Design review of a minibinder against ribosomal protein bS6

The target was the small ribosomal subunit protein bS6 from Actinomycetota.

Target sequence: MRPYEIVVILDAHLEEAAVQAVINRTGELLSASGGQLTRADKWGKRRLAYEIDHRSEGYYLLMEVSVEPDAVSELDRSLRLTEGVVRHKIVRMPEHSGARAARPRADEPALAGPEHTE

Starting binder sequence: GPSRPEREARRALLDAIAAGDEARLRELAKTEAALQAFLHIPSSRIPGDPEYMILRFFKRPFGQ

The two are predicted to dock like this:
């Protein structure tokens, strides 16, 4: 397993559910090949500096993944065939920069103090 | 084909990569045009660690 980052420009008109569906399908493909999706970071809508396929905006999505190098071409193909993906790029990370295991993001309850936590 | 702004951004990225010009790459990474062009350059045109280094520069404007 090796760490990769995937940068995706999605159609800016996609609803949140469609954005999430891209993330979920990517995770399912990775799980089927023994990898995992370790982080999805929704950068949101941005104006493009030049049009791509008559689009002036795009929705940027960054995903961090762990995958076998042999499975990268299948991941790339899946994204190419996914409606709403305008552009994508899969970038290999150096072995030690993304090796940290994912951690739960749940807030720690009230250990720090009496602040209202609702 | 690609628009003139895209061709110019792609050329600037590829030239800076070939020259090993990290300062130029950091400056280019401040622009949306370079990010868009970077996403369309095949990894075979950017062999080795420079590709990840360039991506890291683009992530800095997002509070990284």

All structures and binding changes described here were computed from modelled complexes, and none was measured.

The first mutant carried Glu6Tyr in the binder's first helix, where Glu6 had lain against the target's Tyr50 and formed a salt bridge with its Arg87. Its predicted binding underperformed the starting design. Tyrosine still reached Tyr50, but the salt bridge was gone, as was a backbone hydrogen bond from binder Gln36 to Arg87. An acid probably suited this positively charged spot better than a neutral ring.

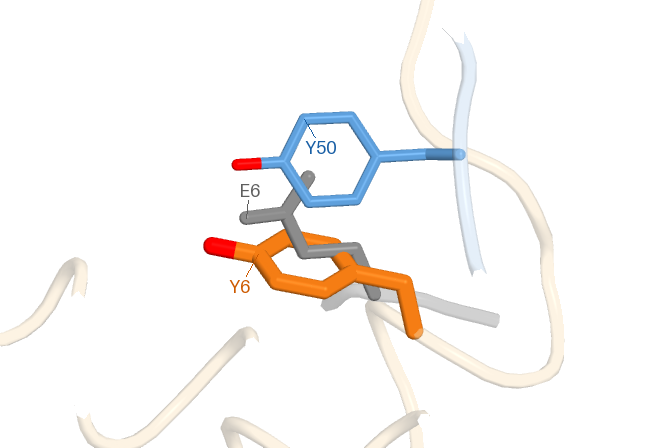
Glu6Tyr is shown beside target Tyr50, with the old side chain in gray, the new one in orange and the target in blue. Throughout, dashed lines are the polar contacts of just the one model drawn; some don't hold up in repeat predictions, and the text doesn't count them.

The next mutant combined Glu6Tyr with Leu39Asp in the third helix. Leu39 had rested on the target's Val7, Ile9 and Lys89. Predicted binding fell far below that of the starting design, and no reliable pose emerged. Since Glu6Tyr alone had cost less, the aspartate was the likely source of the extra loss, through putting a charge against hydrophobic side chains.

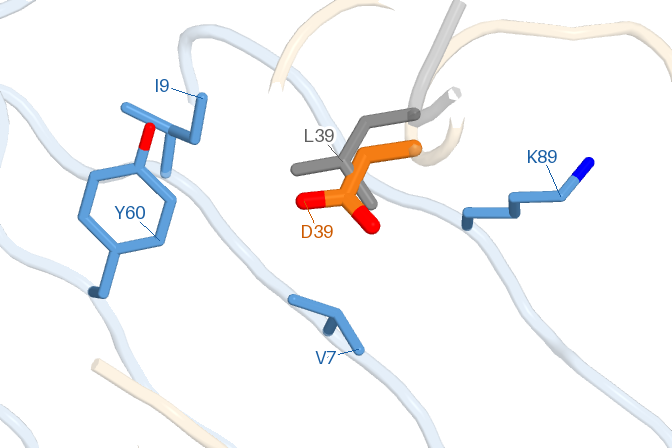
Leu39Asp is overlaid on the earlier pose, near target Val7, Ile9, Tyr60 and Lys89.

Arg56Gln changed a fourth-helix residue that had no consistent contact with the target. Owing to this replacement, the modelled complex strengthened. Gln56 hydrogen-bonded to the target's Glu5, and binder Leu39 gained contact with target Arg87. The shorter amide apparently met Glu5 more readily than the long, flexible arginine had. This mutant became the best design so far.

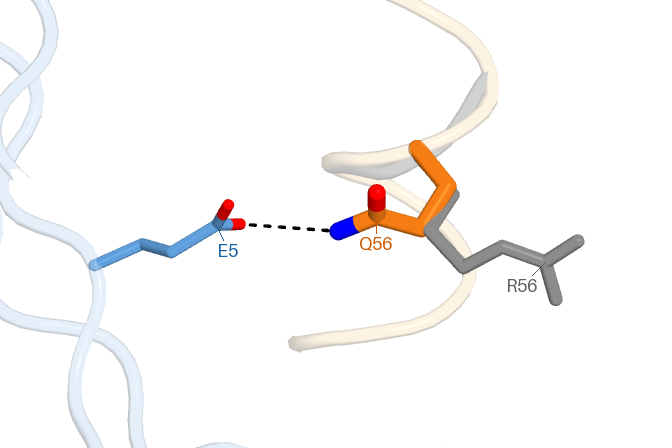
Arg56Gln is shown with target Glu5.

Ala23Asp altered a position in the second helix that made no lasting contact with the target. With it included, the binder was expected to track the best design so far closely. Aspartate also stayed clear of the target, which probably explained the indifference, and it was not kept.

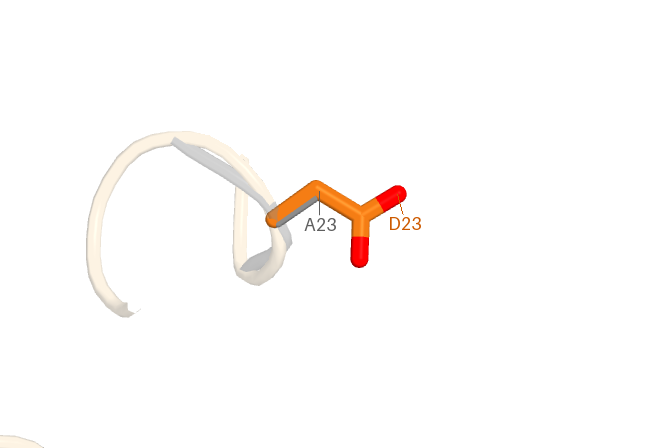
Ala23Asp is shown with no target residue near enough to draw.

Ser3Pro, Arg10Ala and Asp49Glu came together. Ser3 had only grazed the target's Tyr50, Arg10 had no regular partner, and Asp49 had lain against target Pro94. In the model, this mutant looked like an improvement. The replaced positions kept much the same contacts, while binder Glu6 gained a hydrogen bond to Tyr50. The changes near the start of the chain may have settled the first helix, but no single replacement could be credited. All three were carried forward.

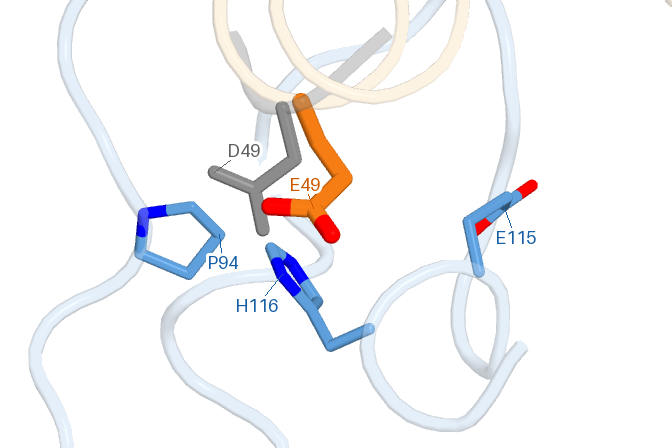
Asp49Glu is shown with target Pro94, Glu115 and His116.

Ile41Met was paired with Lys59Arg. Ile41, in a binder loop, had hydrogen-bonded through its backbone to target Lys89, while Lys59 had formed a salt bridge with target Glu5 and lain across Trp43 and Leu62. The predicted verdict was strongly unfavorable. Met41 kept the backbone bond, and Arg59 added salt bridges to the target's Asp41 and Glu64, though it came near the like-charged Arg39. Binder Tyr52 gained contact with Glu5, and binder Leu39 lost Arg87. These contacts did not explain so large a drop, and neither replacement was kept.

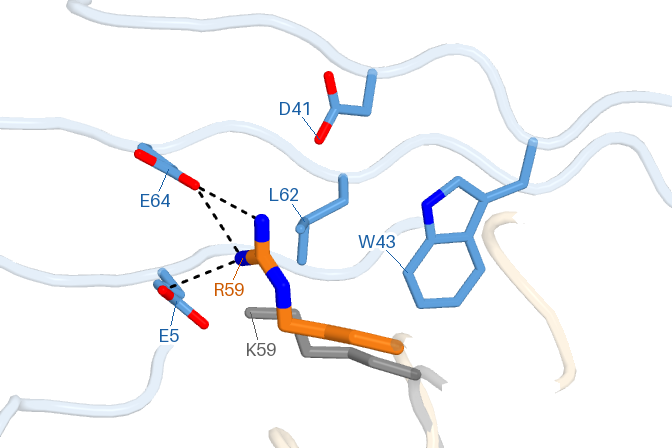
Lys59Arg is shown among target Glu5, Asp41, Trp43, Leu62 and Glu64.

Lys59Arg was then tried with Pro61Ala, at a fourth-helix position that had just brushed the target's Arg46. This mutant was predicted to outperform the best design so far. Arg59 again bridged target Glu5, Asp41 and Glu64, and Ala61 made no regular contact. Binder Tyr52 gained a hydrogen bond to Glu5, and binder Leu39 traded target Lys89 for Val8. Arginine's broad charged group plausibly suited the acidic cluster, and removing proline may have steadied the helix, though the effects were not separated. Both were kept, and the comparison cast suspicion on Met41 in the previous mutant.

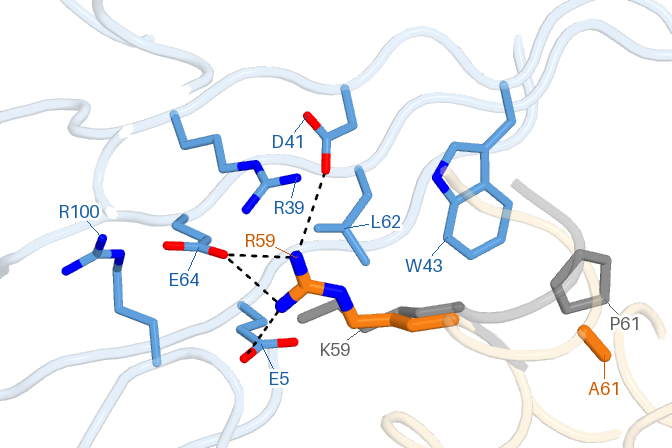
Lys59Arg and Pro61Ala are shown with nearby target residues including Glu5, Arg39, Asp41, Trp43, Leu62 and Glu64.

Arg60Leu replaced a residue in only glancing contact with the target's Asp107. Computed binding stayed about where it was. Leucine found target Pro104, while binder Glu32 lost some packing and binder Phe38 lost its backbone hydrogen bond to target Lys89. Position 60 seemed peripheral, and the replacement was set aside.

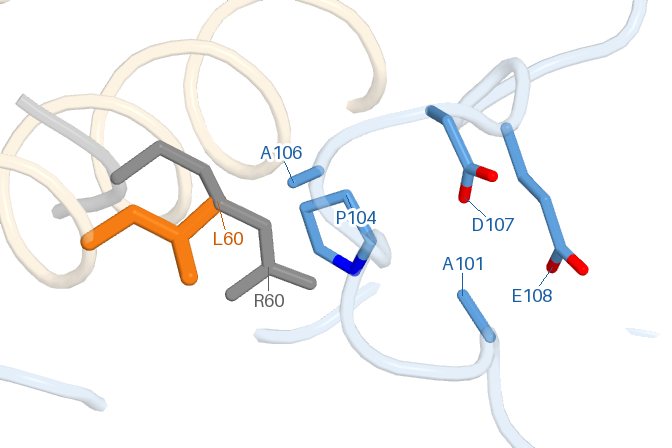
Arg60Leu is shown near target Ala101, Pro104, Ala106, Asp107 and Glu108.

The next mutant joined Leu35Ala to Ile46His. Leu35 had leaned on the target's Tyr60, and the loop residue Ile46 had skimmed target Lys89. With these replacements, the modelled complex weakened greatly and had no dependable pose. Alanine may have left a hollow beside Tyr60, but histidine could also have disturbed the loop.

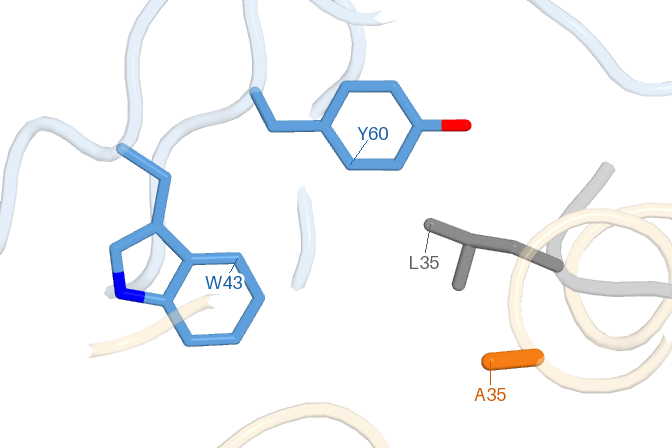
Leu35Ala is shown with target Trp43 and Tyr60.

His40Arg, Met53Leu and Arg60Asp were made together. His40 had rested against target Arg87, Met53 had no stable contact, and Arg60 had been at the fringe of target Asp107. This binder was expected to roughly match the best design so far. The pose shifted, Arg40 lay against Arg87 despite their like charges, and neither Leu53 nor Asp60 engaged the target. Packing may have offset the repulsion. None was kept.

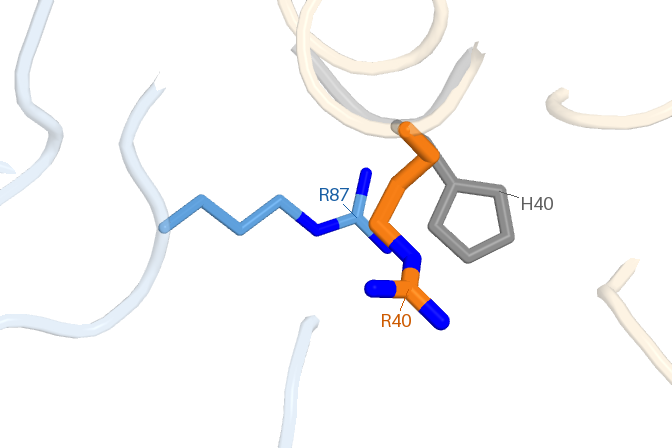
His40Arg is shown beside target Arg87.

Leu39Ile was combined with Leu55Met. Leu39 had covered the target's Val7, Val8, Ile9, Arg87 and His88, and Leu55 its Glu5, Val7 and Val91. The mutant looked like a step backward in the prediction. Ile39 exchanged Val8 for target Tyr60, Met55 lost Glu5, and binder Gln36 and Glu49 also lost packing. Both new side chains were hydrophobic, so shape probably mattered at one or both sites. The leucines stayed.

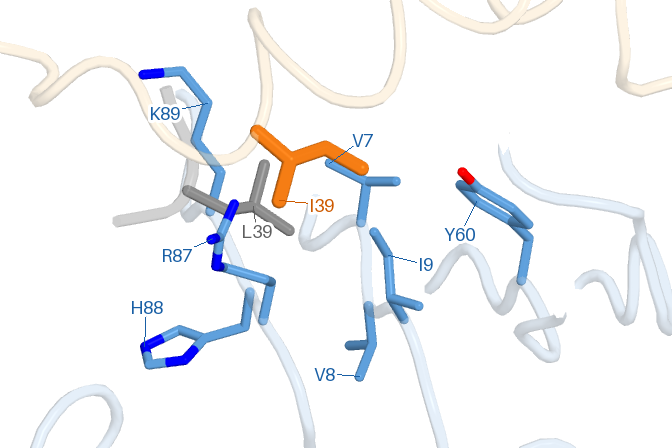
Leu39Ile is shown with target Val7, Val8, Ile9, Tyr60, Arg87, His88 and Lys89.

His40Arg and Arg60Asp returned with Ile54Val, which shortened a side chain with no persistent target contact. The computed verdict was neutral. Arg40 again sat against the target's Arg87, while Val54 and Asp60 stayed off the target. These positions appeared to tolerate the changes without profiting from them, and the best design so far was unchanged.

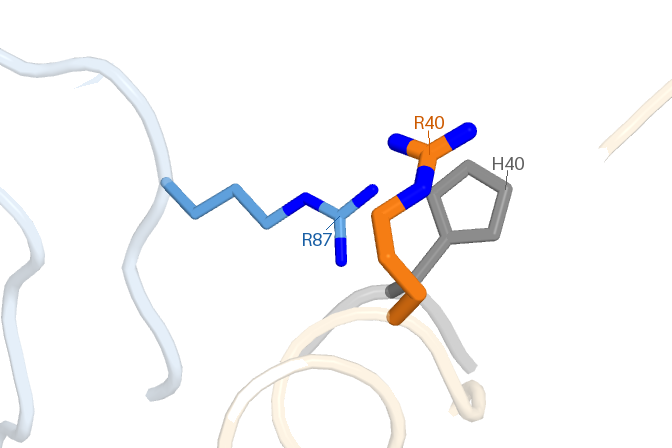
His40Arg is shown with target Arg87 in the mutant that also carried Ile54Val and Arg60Asp.

Phe38Leu changed a third-helix residue that had both pressed against target Lys89 and hydrogen-bonded to it through the backbone. Its predicted binding fell far short of the best design so far. Leu38 kept the packing but lost the bond. Binder Gln36 and His40 also lost interactions with target Arg87, and binder Leu39 lost Val8. The bond to Lys89 had vanished in neutral mutants too, so the likelier explanation was that the aromatic ring held this whole stretch in position.

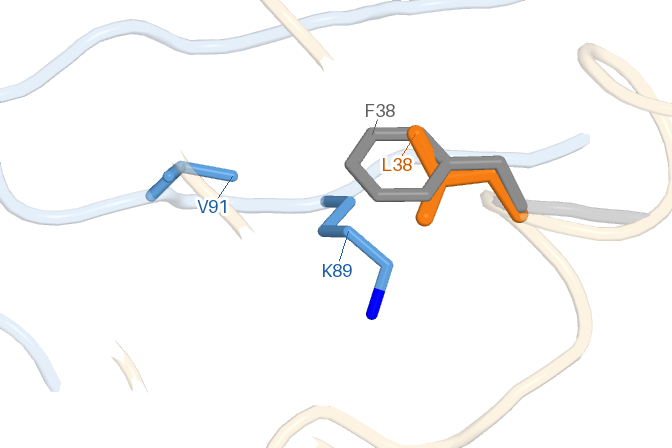
Phe38Leu is shown with target Lys89 and Val91.

Leu35Phe enlarged the side chain that had leaned on the target's Tyr60. Predicted binding held about level. The ring additionally reached target Val7, Ile9 and Trp43, but binder Glu32 lost its packing with target Leu48 and Ala49. The site evidently had room for more bulk, with gains and losses perhaps cancelling, and leucine was retained.

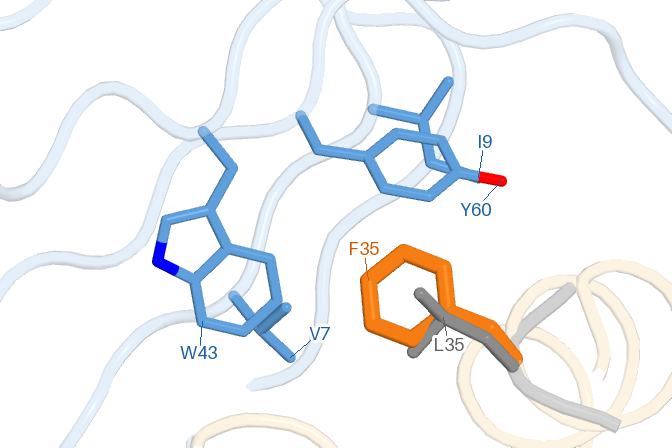
Leu35Phe is shown among target Val7, Ile9, Trp43 and Tyr60.

Ala33Val came with Leu55Val. Ala33 had lightly touched the target's Ala49 and Tyr50, and Leu55 had spanned its Glu5, Val7 and Val91. The modelled complex weakened sharply. Val33 pressed more fully on Ala49 and Tyr50, whereas Val55 lost Glu5, as methionine had, and binder Tyr52 lost its hydrogen bond to that residue. Crowding at position 33, short reach at 55 or valine's poor fit in helices could each have contributed.

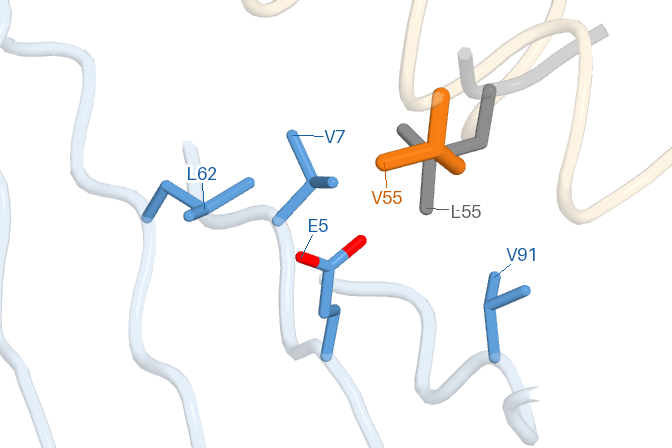
Leu55Val is shown with target Glu5, Val7, Leu62 and Val91.

Glu32Ser shortened a third-helix residue that had formed a salt bridge with target Arg46, hydrogen-bonded to Tyr60 and lain along Leu48, Ala49 and Tyr60. With serine there, the binder was expected to do far worse than the best design so far. No trustworthy pose was found. Serine had neither the charge nor the length of glutamate, and this end of the interface probably needed one or both.

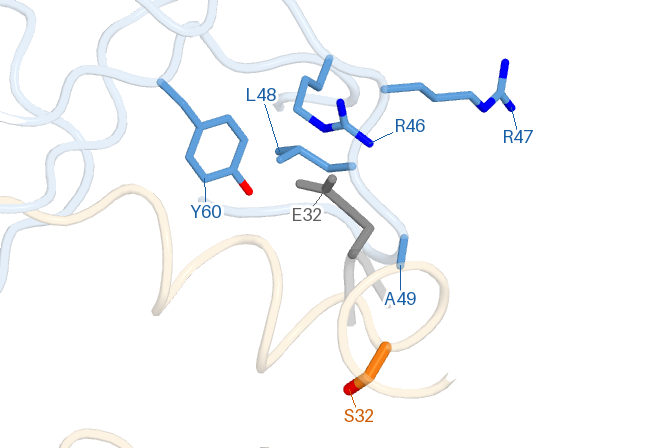
Glu32Ser is overlaid on the earlier pose, with target Arg46, Arg47, Leu48, Ala49 and Tyr60.

Ala37Glu, Phe38Met and His40Tyr were introduced together. Ala37 and Phe38 had made backbone hydrogen bonds to the target's Tyr50 and Lys89 respectively, and His40 had rested on its Arg87. In the model this was a large step backward, leaving no convincing pose. Losing the ring at position 38 was a plausible cause, given Phe38Leu, but the other replacements could not be cleared.

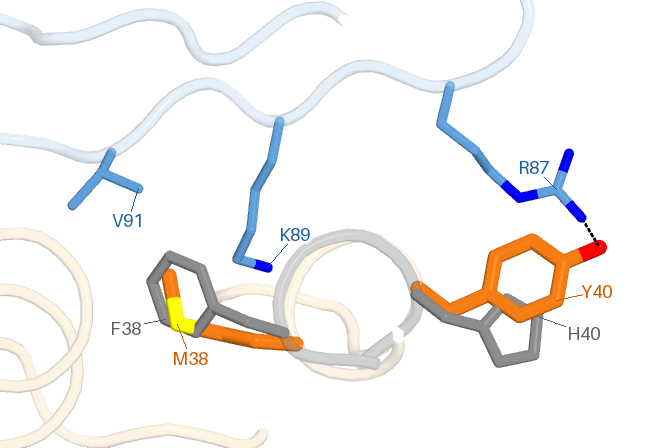
Phe38Met and His40Tyr are shown with target Arg87, Lys89 and Val91.

Another mutant carried Ile41Val, Pro42Arg and Tyr52Phe. Ile41 had bonded through its backbone to target Lys89, which Pro42 had grazed. Tyr52 had hydrogen-bonded to target Glu5 and lain against Glu5, Val91, Met93 and Pro94. The predicted verdict was heavily unfavorable. The pose moved, Val41 kept its bond, Arg42 brushed target His88, and Phe52 retained only Met93 and Pro94. Binder Glu6 also lost its polar links to target Tyr50 and Arg87. The missing hydroxyl or an altered loop could have been responsible, and none of these replacements was kept.

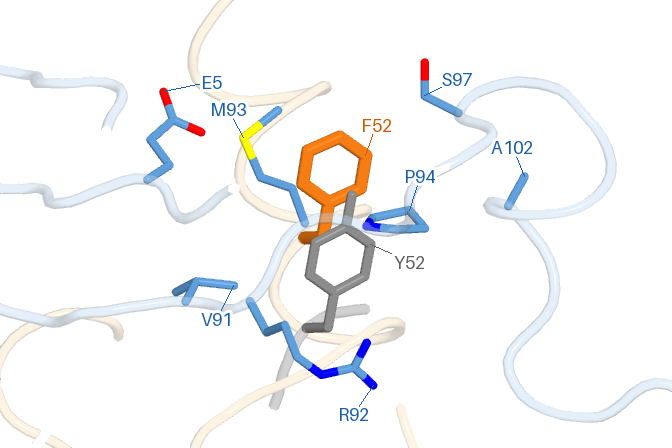
Tyr52Phe is shown with nearby target residues including Glu5, Val91, Arg92, Met93 and Pro94.

The best design overall carried Ser3Pro, Arg10Ala, Asp49Glu, Arg56Gln, Lys59Arg and Pro61Ala. It had a confidently modelled interface and was predicted to bind far better than the starting design.

Final binder sequence: GPPRPEREAARALLDAIAAGDEARLRELAKTEAALQAFLHIPSSRIPGEPEYMILQFFRRAFGQ

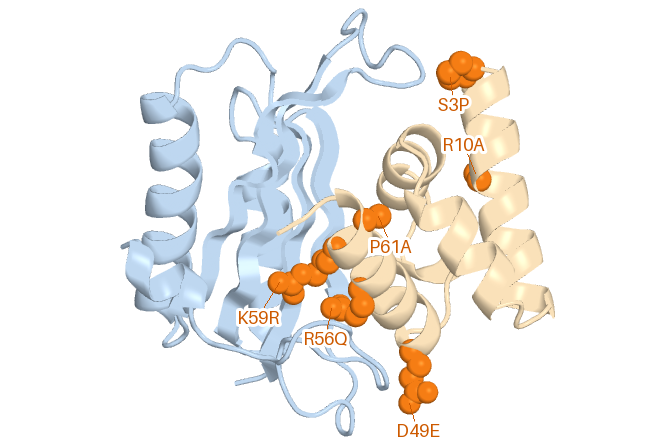
The final complex is shown with the target in pale blue, the binder in pale orange and the side chains that differ from the start as orange spheres.

The predictions favored a binder whose third and fourth helices covered the target's hydrophobic strand residues, with matched polar groups around them. In the middle, they favored an aromatic ring at binder position 38, leucine at 39 and 55 over target Val7, Ile9 and Val91, and leucine or phenylalanine at 35 against target Tyr60. Glutamates at binder positions 6 and 32 suited the target's Arg87 and Arg46, while binder Gln36 bonded to the backbone of target Ala49 and Tyr50. Around target Glu5, the preferred set was binder Tyr52, Gln56 and Arg59, the last also reaching target Asp41 and Glu64.

The clearest things to avoid were a charge at binder position 39, a smaller aliphatic side chain at 38 and loss of either glutamate. Changing Ile41 or Leu55, or shrinking Leu35, also went with weaker predicted binding, though always alongside other replacements. Binder positions 23, 53, 54 and 60 accepted the changes tried but offered no predicted gain.